# Redesigning a minibinder for an AsnC/Lrp ligand binding domain

The target is a Paracoccaceae transcription regulator AsnC/Lrp ligand binding domain-containing protein.

Target sequence: MRCVFVQFRCQPGKTYNVANDIYDREVVSELYSTSGEYDLIAKIYIPEDADVGHWLTEKLFDIPGISRTLTTMTFRAF

Starting binder: EKDVYKIIIDGEEVEEIEISLSEVYKAAQKLGEKLLGIKLDEEPADDDGIAMTIEHDENGNFVVQFFDLDDDGFFVLNIIFEKKQ

A model of the two together, with the target as the first chain:
């Protein structure tokens, strides 16, 4: 499994709906609300043999109300 | 499905590519690996403390940044996939 973090900026007034939709997909390990440039952060474990871009697009990025994403790729655990 | 992106590396336009949104993530990683001479997902690790982020903005652009974790997190490579209209 590969660990990836995704931060979501949501359209005005849509953060709760987006968070519920993310939760209902049952594909994230942890989901938190944040302050600053982004509204939500998700910790995601993706199969090592999966294409990250296709996986995220299929599982998460079609959720309505997302305006911007930041994907942080991790390659080494300490 | 596919869009045309202008690729900008460290502020300089270098080429255009036609790819799907979902394919940008792998393409960005491979381009950064080629330019930096590293492999980010191999074992034993050949990343030498490099981290990678990909931002997808409201206009459909991707901003890809590679950071050297051993150098106070300063980015060592910036790649933009700028969506053409």
């Amino acid at each position: 499994m590969r660990c990836v973090f995704v931060q979501f900026r949501c359209q005005p007034g849509k953060t709760y709906n987006v968070a519920n939709d993310i939760y209902d997909r049952e594909v994230v390990s942890e989901l938190y609300s944040t302050s600053g440039e982004y509204d939500l952060i998700a910790k995601i474990y993706i199969p090592e043999d999966a294409d990250v871009g296709h996986w995220l697009t299929e599982k998460l990025f079609d959720i309505p109300g997302i305006s911007r994403t930041l994907t942080t790729m991790t390659f080494r655990a300490f | 499905e596919k869009d045309v992106y202008k690729i900008i590396i460290d502020g300089e336009e270098v080429e255009e590519i036609e790819i799907s949104l979902s394919e940008v993530y792998k393409a960005a990683q491979k381009l950064g690996e080629k330019l930096l001479g590293i492999k980010l997902d191999e074992e034993p690790a050949d990343d030498d403390g490099i981290a990678m982020t990909i931002e997808h903005d409201e206009n459909g652009n991707f901003v890809v940044q590679f950071f050297d974790l051993d150098d106070d997190g300063f980015f060592v490579l910036n790649i933009i996939f700028e969506k053409k209209q």

Every structure and effect described here is a computed prediction, not a measurement.

## The binder's first helix and fourth strand

Step 1. True or false: with E23K/D47L/I54L/H56N, the binder is no longer predicted to bind as well as the starting design.

Result: True, predicted binding is far weaker. Binder positions 54 and 56 keep their backbone hydrogen bonds to target Thr71 and Thr69. The binder's helix, however, loses the Ser22 hydrogen bond to target His54 and the Lys26 salt bridge to target Asp51. No single change can be blamed.

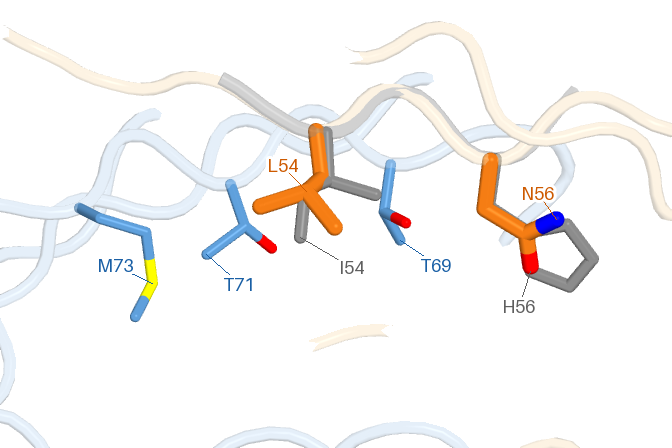
I54L and H56N near target Thr69, Thr71 and Met73, with old side chains gray, new ones orange and target residues blue. The close-ups each come from a single predicted structure, whose polar contacts are dashed; the text goes by what most predictions agree on, which may be fewer bonds.

Step 2. Would the E42P/G49D/I50V/I54V variant be expected to bind less well than the starting design?

Result: No, better binding is expected, and this variant becomes the current lead. Where binder Gly49 had no stable contact, aspartate forms a salt bridge with target Arg76. Binder Glu43 also pairs with that arginine, and binder Pro44 settles against target Phe75. The valines keep the isoleucines' contacts, and Pro42 makes none. Acids around Arg76 plausibly help, though the changes are not separated.

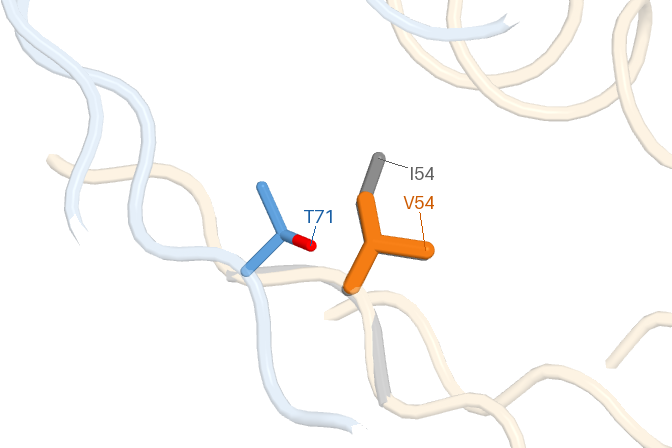
I54V beside target Thr71.

Step 3. How does S22A/D47E rate as a modification to predicted binding?

Result: Neutral, most likely, so the lead stays. Binder Ala22 cannot make the serine's hydrogen bond to target His54, but still rests against His54 and Thr57, suggesting that this bond is dispensable. Neither acid at binder position 47 holds a contact.

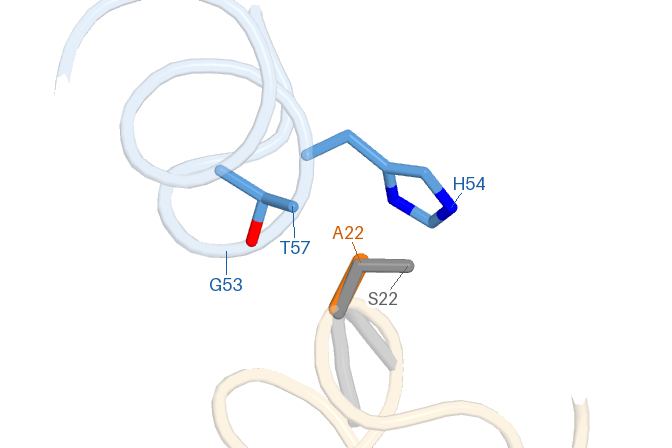
S22A with target Gly53, His54 and Thr57.

Step 4. Is L40F/E55I predicted to strengthen, weaken or preserve binding?

Result: Weaken it, by this estimate. Binder Ile55 still lies against target Arg68 and Leu70, but lacks the glutamate's hydrogen bond to Tyr38 and salt bridge to Arg68. Binder Phe40 meets target Phe75 as leucine did, yet the following loop loses bonds to target Arg76. Either change could be responsible.

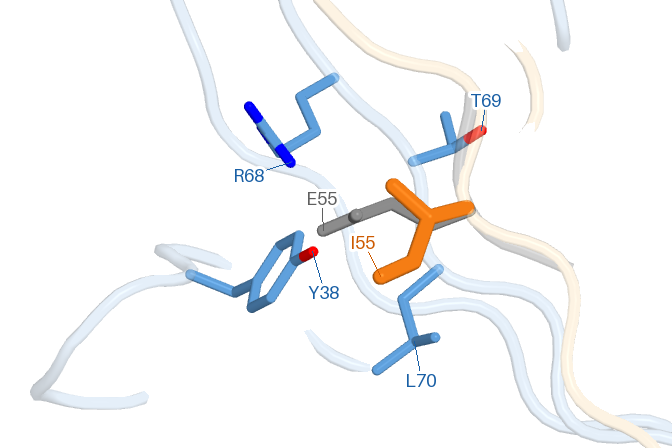
E55I among target Tyr38, Arg68, Thr69 and Leu70.

## The binder's loop and the paired strands

Step 5. What happens to binding when the binder carries P44S/H56I?

Result: Predicted binding deteriorates. Binder Pro44 touched target Phe75 and made a backbone hydrogen bond to Arg76. Serine does neither, and neighboring loop bonds to Arg76 go too. Binder Ile56 adds contact with target Phe61, evidently without compensating.

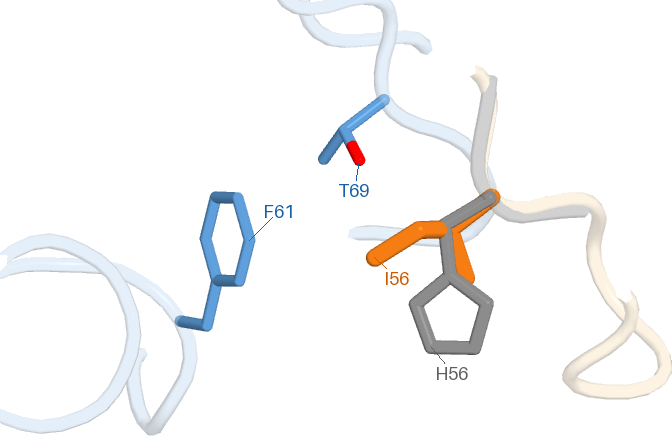
H56I near target Phe61 and Thr69.

Step 6. Does E23V/P44H improve predicted binding?

Result: No, the variant is predicted to bind worse. Binder Glu23 only grazed target His54, so valine has little to lose there. Binder His44, like serine, gives up the proline's contacts. Proline's rigid ring may hold this lead's loop in place.

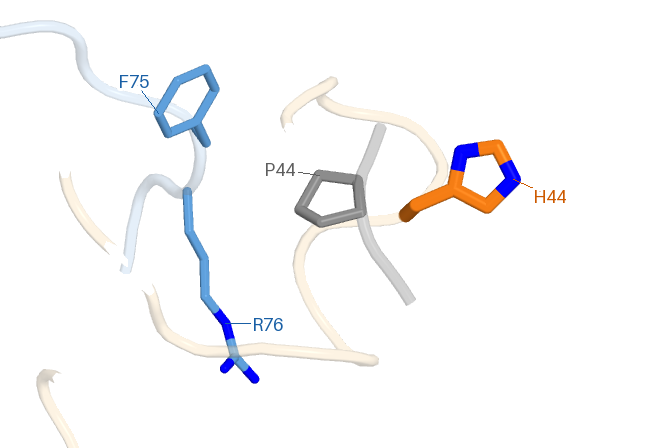
P44H with target Phe75 and Arg76.

Step 7. True or false: with E23D/E55Q, the binder is no longer predicted to bind as well as the current lead.

Result: False, predicted binding is about the same, and the lead stays. Binder Gln55 loses the salt bridge to target Arg68 but keeps the hydrogen bond to Tyr38 and avoids a like charge beside Glu37. Binder Asp23 takes over from Ser22 in bonding to target His54, while approaching the negative target Asp51. These trades may cancel.

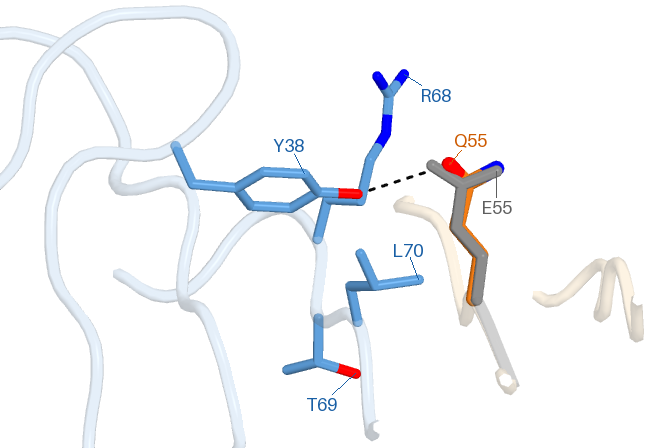
E55Q among target Tyr38, Arg68, Thr69 and Leu70.

Step 8. Would the S22A/H56Q variant be expected to bind less well than the current lead?

Result: No, comparable binding is expected, so neither change is kept. Binder Ala22 again sits against target His54 and Thr57. Binder Gln56 preserves the histidine's bond to target Thr69, which runs between backbones and needs no particular side chain.

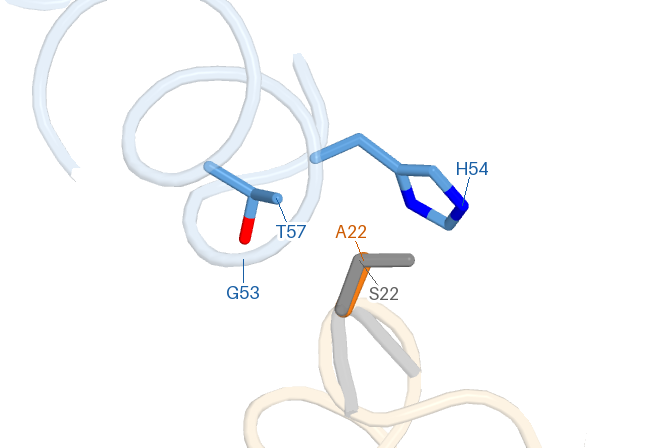
S22A beside target Gly53, His54 and Thr57.

## Around target Met73 and Phe75

Step 9. How does K26R/M52K rate as a modification to predicted binding?

Result: Very harmful, most likely. Binder Met52 lay against target Met73 and Phe75. Lysine keeps the Met73 contacts but loses Phe75, and its charge probably suits this greasy patch poorly. Binder Arg26 also fails to reproduce the lysine's salt bridge to target Asp51, so both changes are suspects.

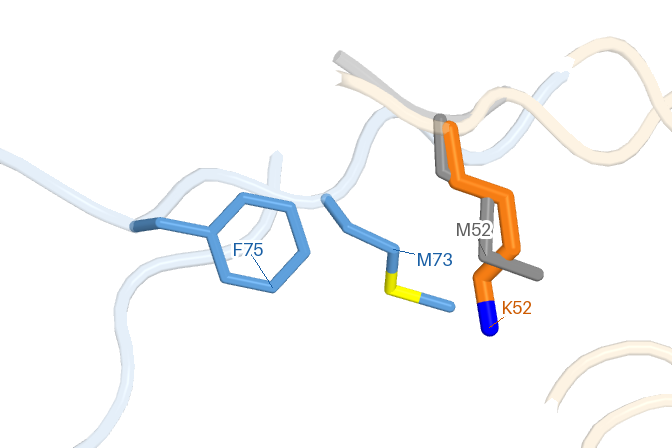
M52K near target Met73 and Phe75.

Step 10. Is L40N/E43D predicted to strengthen, weaken or preserve binding?

Result: Weaken it, by this estimate. Polar Asn40 on the binder abandons the leucine's contact with target Phe75, while the shorter binder Asp43 loses the salt bridge to target Arg76. Nearby backbone bonds to Arg76 also disappear, suggesting that the whole segment loosens.

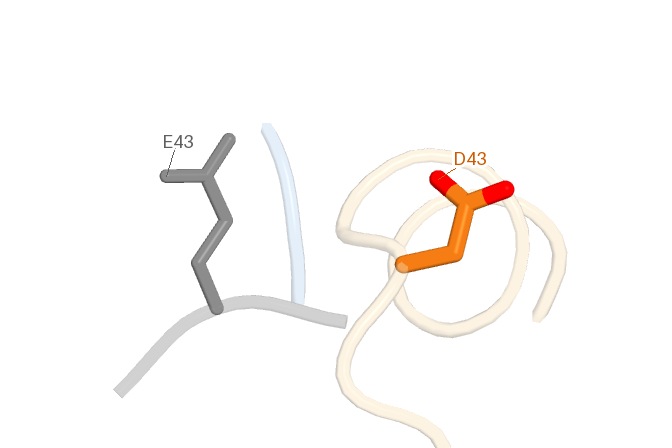
E43D, with the old binder laid onto the new pose and no target residue close enough to draw.

Step 11. What happens to binding when the binder carries Y25S/Q29L?

Result: Predicted binding deteriorates sharply. Binder Tyr25 spanned target Gly53 and Thr71, whereas serine only brushes Gly53. Binder Leu29 retains the glutamine's contact with target Phe75, so the missing aromatic ring is the likelier cause.

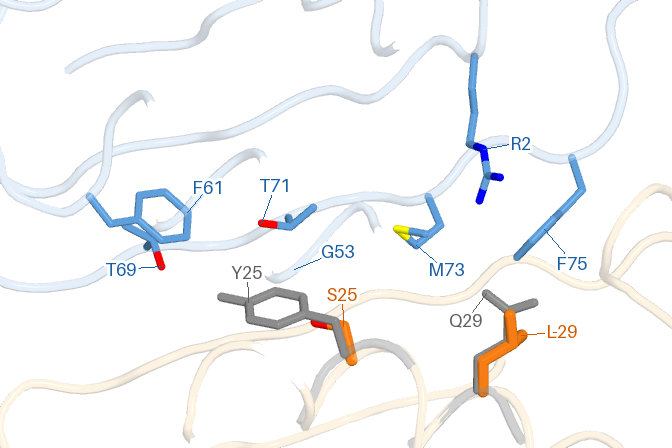
Y25S and Q29L with target Arg2, Gly53, Phe61, Thr69, Thr71, Met73 and Phe75.

Step 12. Does P44D/V54N improve predicted binding?

Result: No, the variant is predicted to bind far worse, and no reliable complex emerges from which to read contacts. The changes remove the binder's loop proline and replace a strand-friendly valine, paired with target Thr71, with a poorer strand former. Either might unsettle the interface.

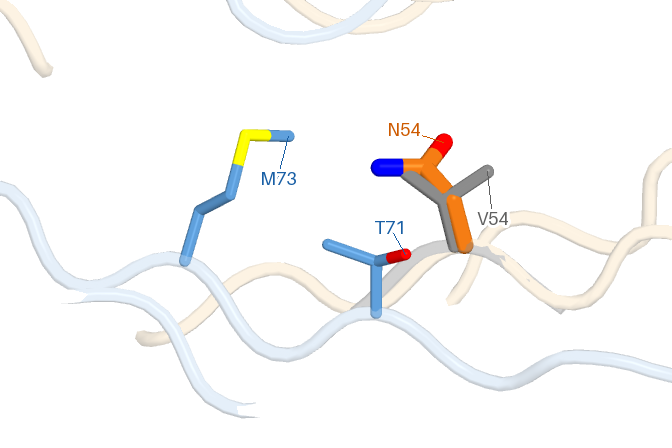
V54N near target Thr71 and Met73.

## The binder's third strand and the target's C-terminal end

Step 13. True or false: with D41E/E43A, the binder is no longer predicted to bind as well as the current lead.

Result: False, predicted binding improves, and this becomes the current lead. The old salt bridges, from binder Asp41 to target Arg2 and binder Glu43 to target Arg76, give way to strand pairing. Binder Glu41 bonds backbone to backbone with target Arg76 and lies against Phe78. Binder Ala43 pairs with target Thr74 and touches Phe75 and Arg76, while binder Lys39 pairs with target Phe78. This extended pairing probably outweighs the lost charge pairs, though neither change is tested alone.

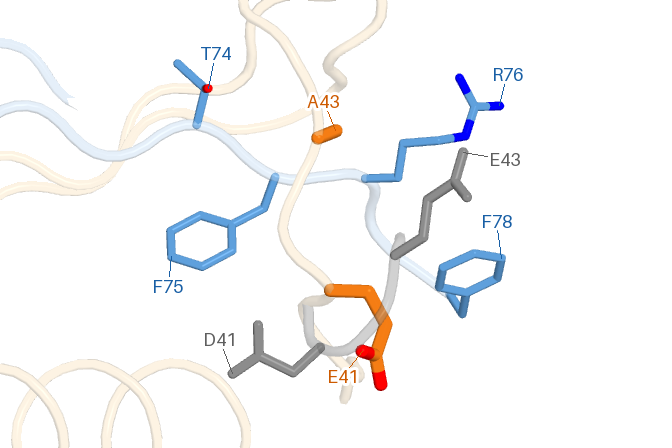
E43A and D41E with target Thr74, Phe75, Arg76 and Phe78, the old binder laid onto the new pose.

Step 14. Would the Y25F/L40F variant be expected to bind less well than the current lead?

Result: Yes, much weaker binding is predicted. Binder Phe25 keeps the tyrosine's contacts and adds target Leu56 and Phe61. Binder Phe40, however, loses the leucine's contact with target Ala77, and its neighbors' backbone bonds to target Arg76 and Phe78 break. The bulkier ring at 40 may disturb the pairing.

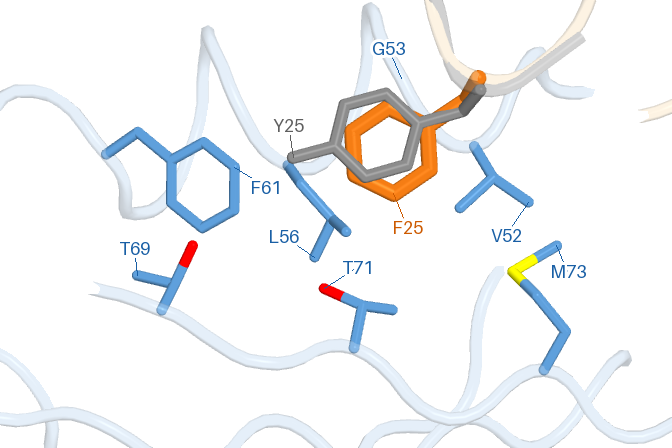
Y25F among target Val52, Gly53, Leu56, Phe61, Thr69, Thr71 and Met73.

Step 15. How does K39N/L40F/E41Y/D57N rate as a modification to predicted binding?

Result: Very harmful, most likely. The complex is too uncertain for its contacts to explain this. Binder Asp57 was only marginally involved, but positions 39 to 41 ran along target Phe75 to Phe78, making that stretch the natural suspect.

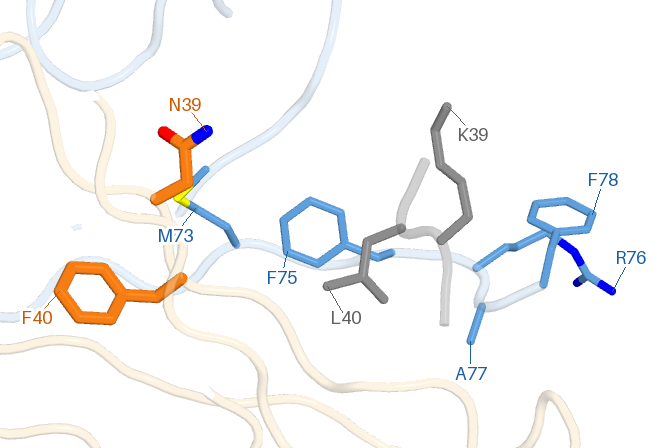
K39N and L40F with target Met73, Phe75, Arg76, Ala77 and Phe78, the variant laid onto the earlier design's pose.

Step 16. Is E23Q/E41S predicted to strengthen, weaken or preserve binding?

Result: Weaken it, by this estimate. Binder Gln23 gives up only a glancing contact with target His54. Binder Ser41 loses the glutamate's hold on target Arg76 and Phe78, and binder Lys39 comes unpaired. Glutamate's longer side chain may steady the strand by leaning on Phe78.

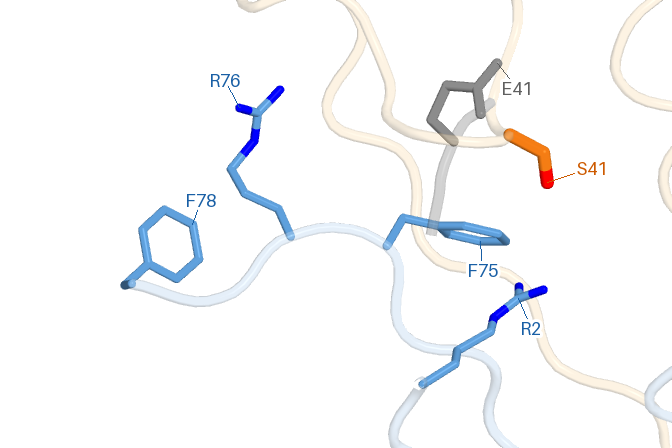
E41S with target Arg2, Phe75, Arg76 and Phe78.

## Along the binder's loop and fourth strand

Step 17. What happens to binding when the binder carries D47E/H56E?

Result: Predicted binding stays level, and the lead is unchanged. In this lead, binder Asp47 has a salt bridge and a backbone hydrogen bond to target Arg76. Glutamate keeps only the latter, at little apparent cost. Binder Glu56 maintains the backbone pairing with target Thr69.

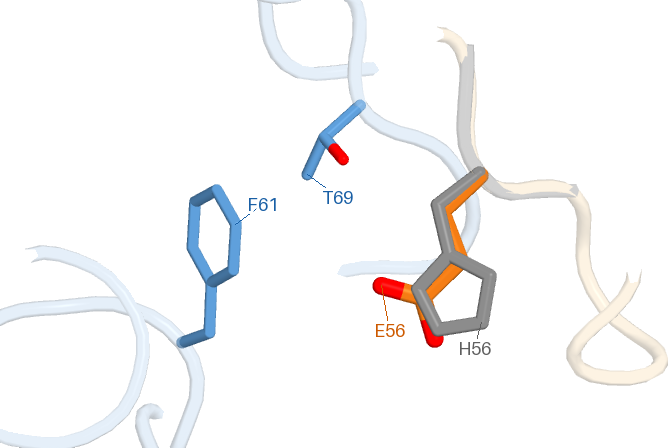
H56E near target Phe61 and Thr69.

Step 18. Does I17V/Q29E/D48A/V50I improve predicted binding?

Result: No, the variant is predicted to bind worse. Binder position 17 stays out of contact, and Glu29 trades target Phe75 for a salt bridge to Arg2. Binder Ala48 leaves target Thr74, and binder Ile50 loses the valine's backbone bond to target Phe75. Binder Lys26 and Lys39 lose their bonds as well, so the damage is hard to assign.

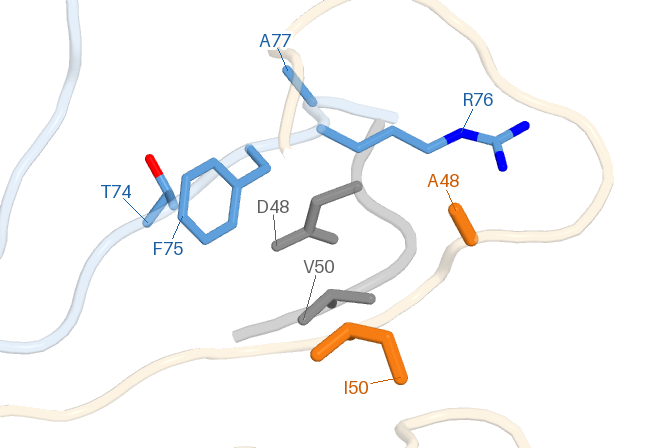
V50I and D48A with target Thr74, Phe75, Arg76 and Ala77.

Step 19. True or false: with E23A/P42F/D48A/E55Q, the binder is no longer predicted to bind as well as the current lead.

Result: False, predicted binding is about the same, so the lead stands. Binder Ala23 sheds a faint contact, and Phe42 touches target Cys3 as well as the proline's partner, Arg2. Binder Ala48 now keeps target Thr74 and adds Phe75, suggesting that it was not the main problem in step 18. Binder Gln55 replaces the salt bridge to target Arg68 with a hydrogen bond and retains Tyr38.

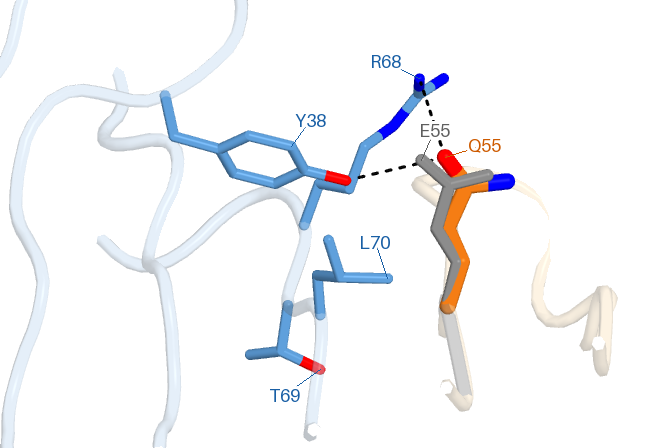
E55Q with target Tyr38, Arg68, Thr69 and Leu70.

## What this target wants

The best design comes from step 13 and carries D41E/E42P/E43A/G49D/I50V/I54V. It has a confidently modelled interface and is predicted to bind better than the start.

Final binder: EKDVYKIIIDGEEVEEIEISLSEVYKAAQKLGEKLLGIKLEPAPADDDDVAMTVEHDENGNFVVQFFDLDDDGFFVLNIIFEKKQ

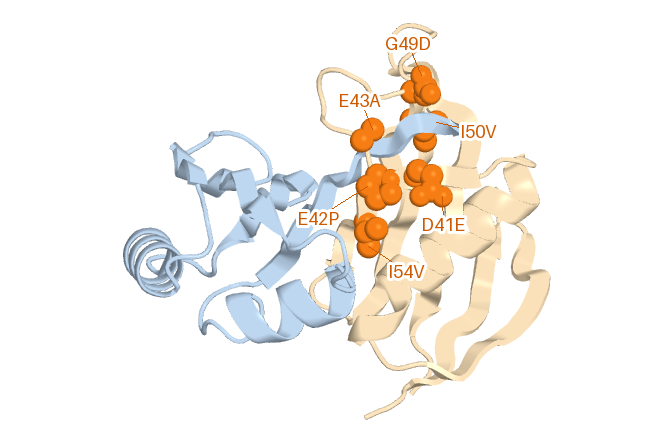
The final complex, with the target pale blue, the binder pale orange and side chains that differ from the start as orange spheres.

Above all, the predictions favor backbone pairing. Binder positions 49, 50, 52, 54 and 56 follow target Phe75 back to Thr69, while 39, 41 and 43 pair with target Phe78, Arg76 and Thr74. Glutamate at 41 with a small alanine at 43 supports that arrangement, and the strand-forming valines at 50 and 54 may help.

Among binder side chains, the predictions favor nonpolar Leu40 and Met52 against target Phe75, with Gln29 alongside, aromatic Tyr25 over target Gly53 and Thr71, and Lys26 opposite target Asp51. Position 55 suits glutamate or glutamine, which can hydrogen bond to target Tyr38. Position 22 accepts serine or alanine, 47 either acid, and 56 histidine, glutamine or glutamate.

The predictions argue against phenylalanine or asparagine at binder position 40, serine at 25 or 41, lysine at 52, asparagine at 54 and replacing Pro44, although each was tried only alongside other changes. They also discourage gaining a salt bridge or extra packing at the expense of strand pairing.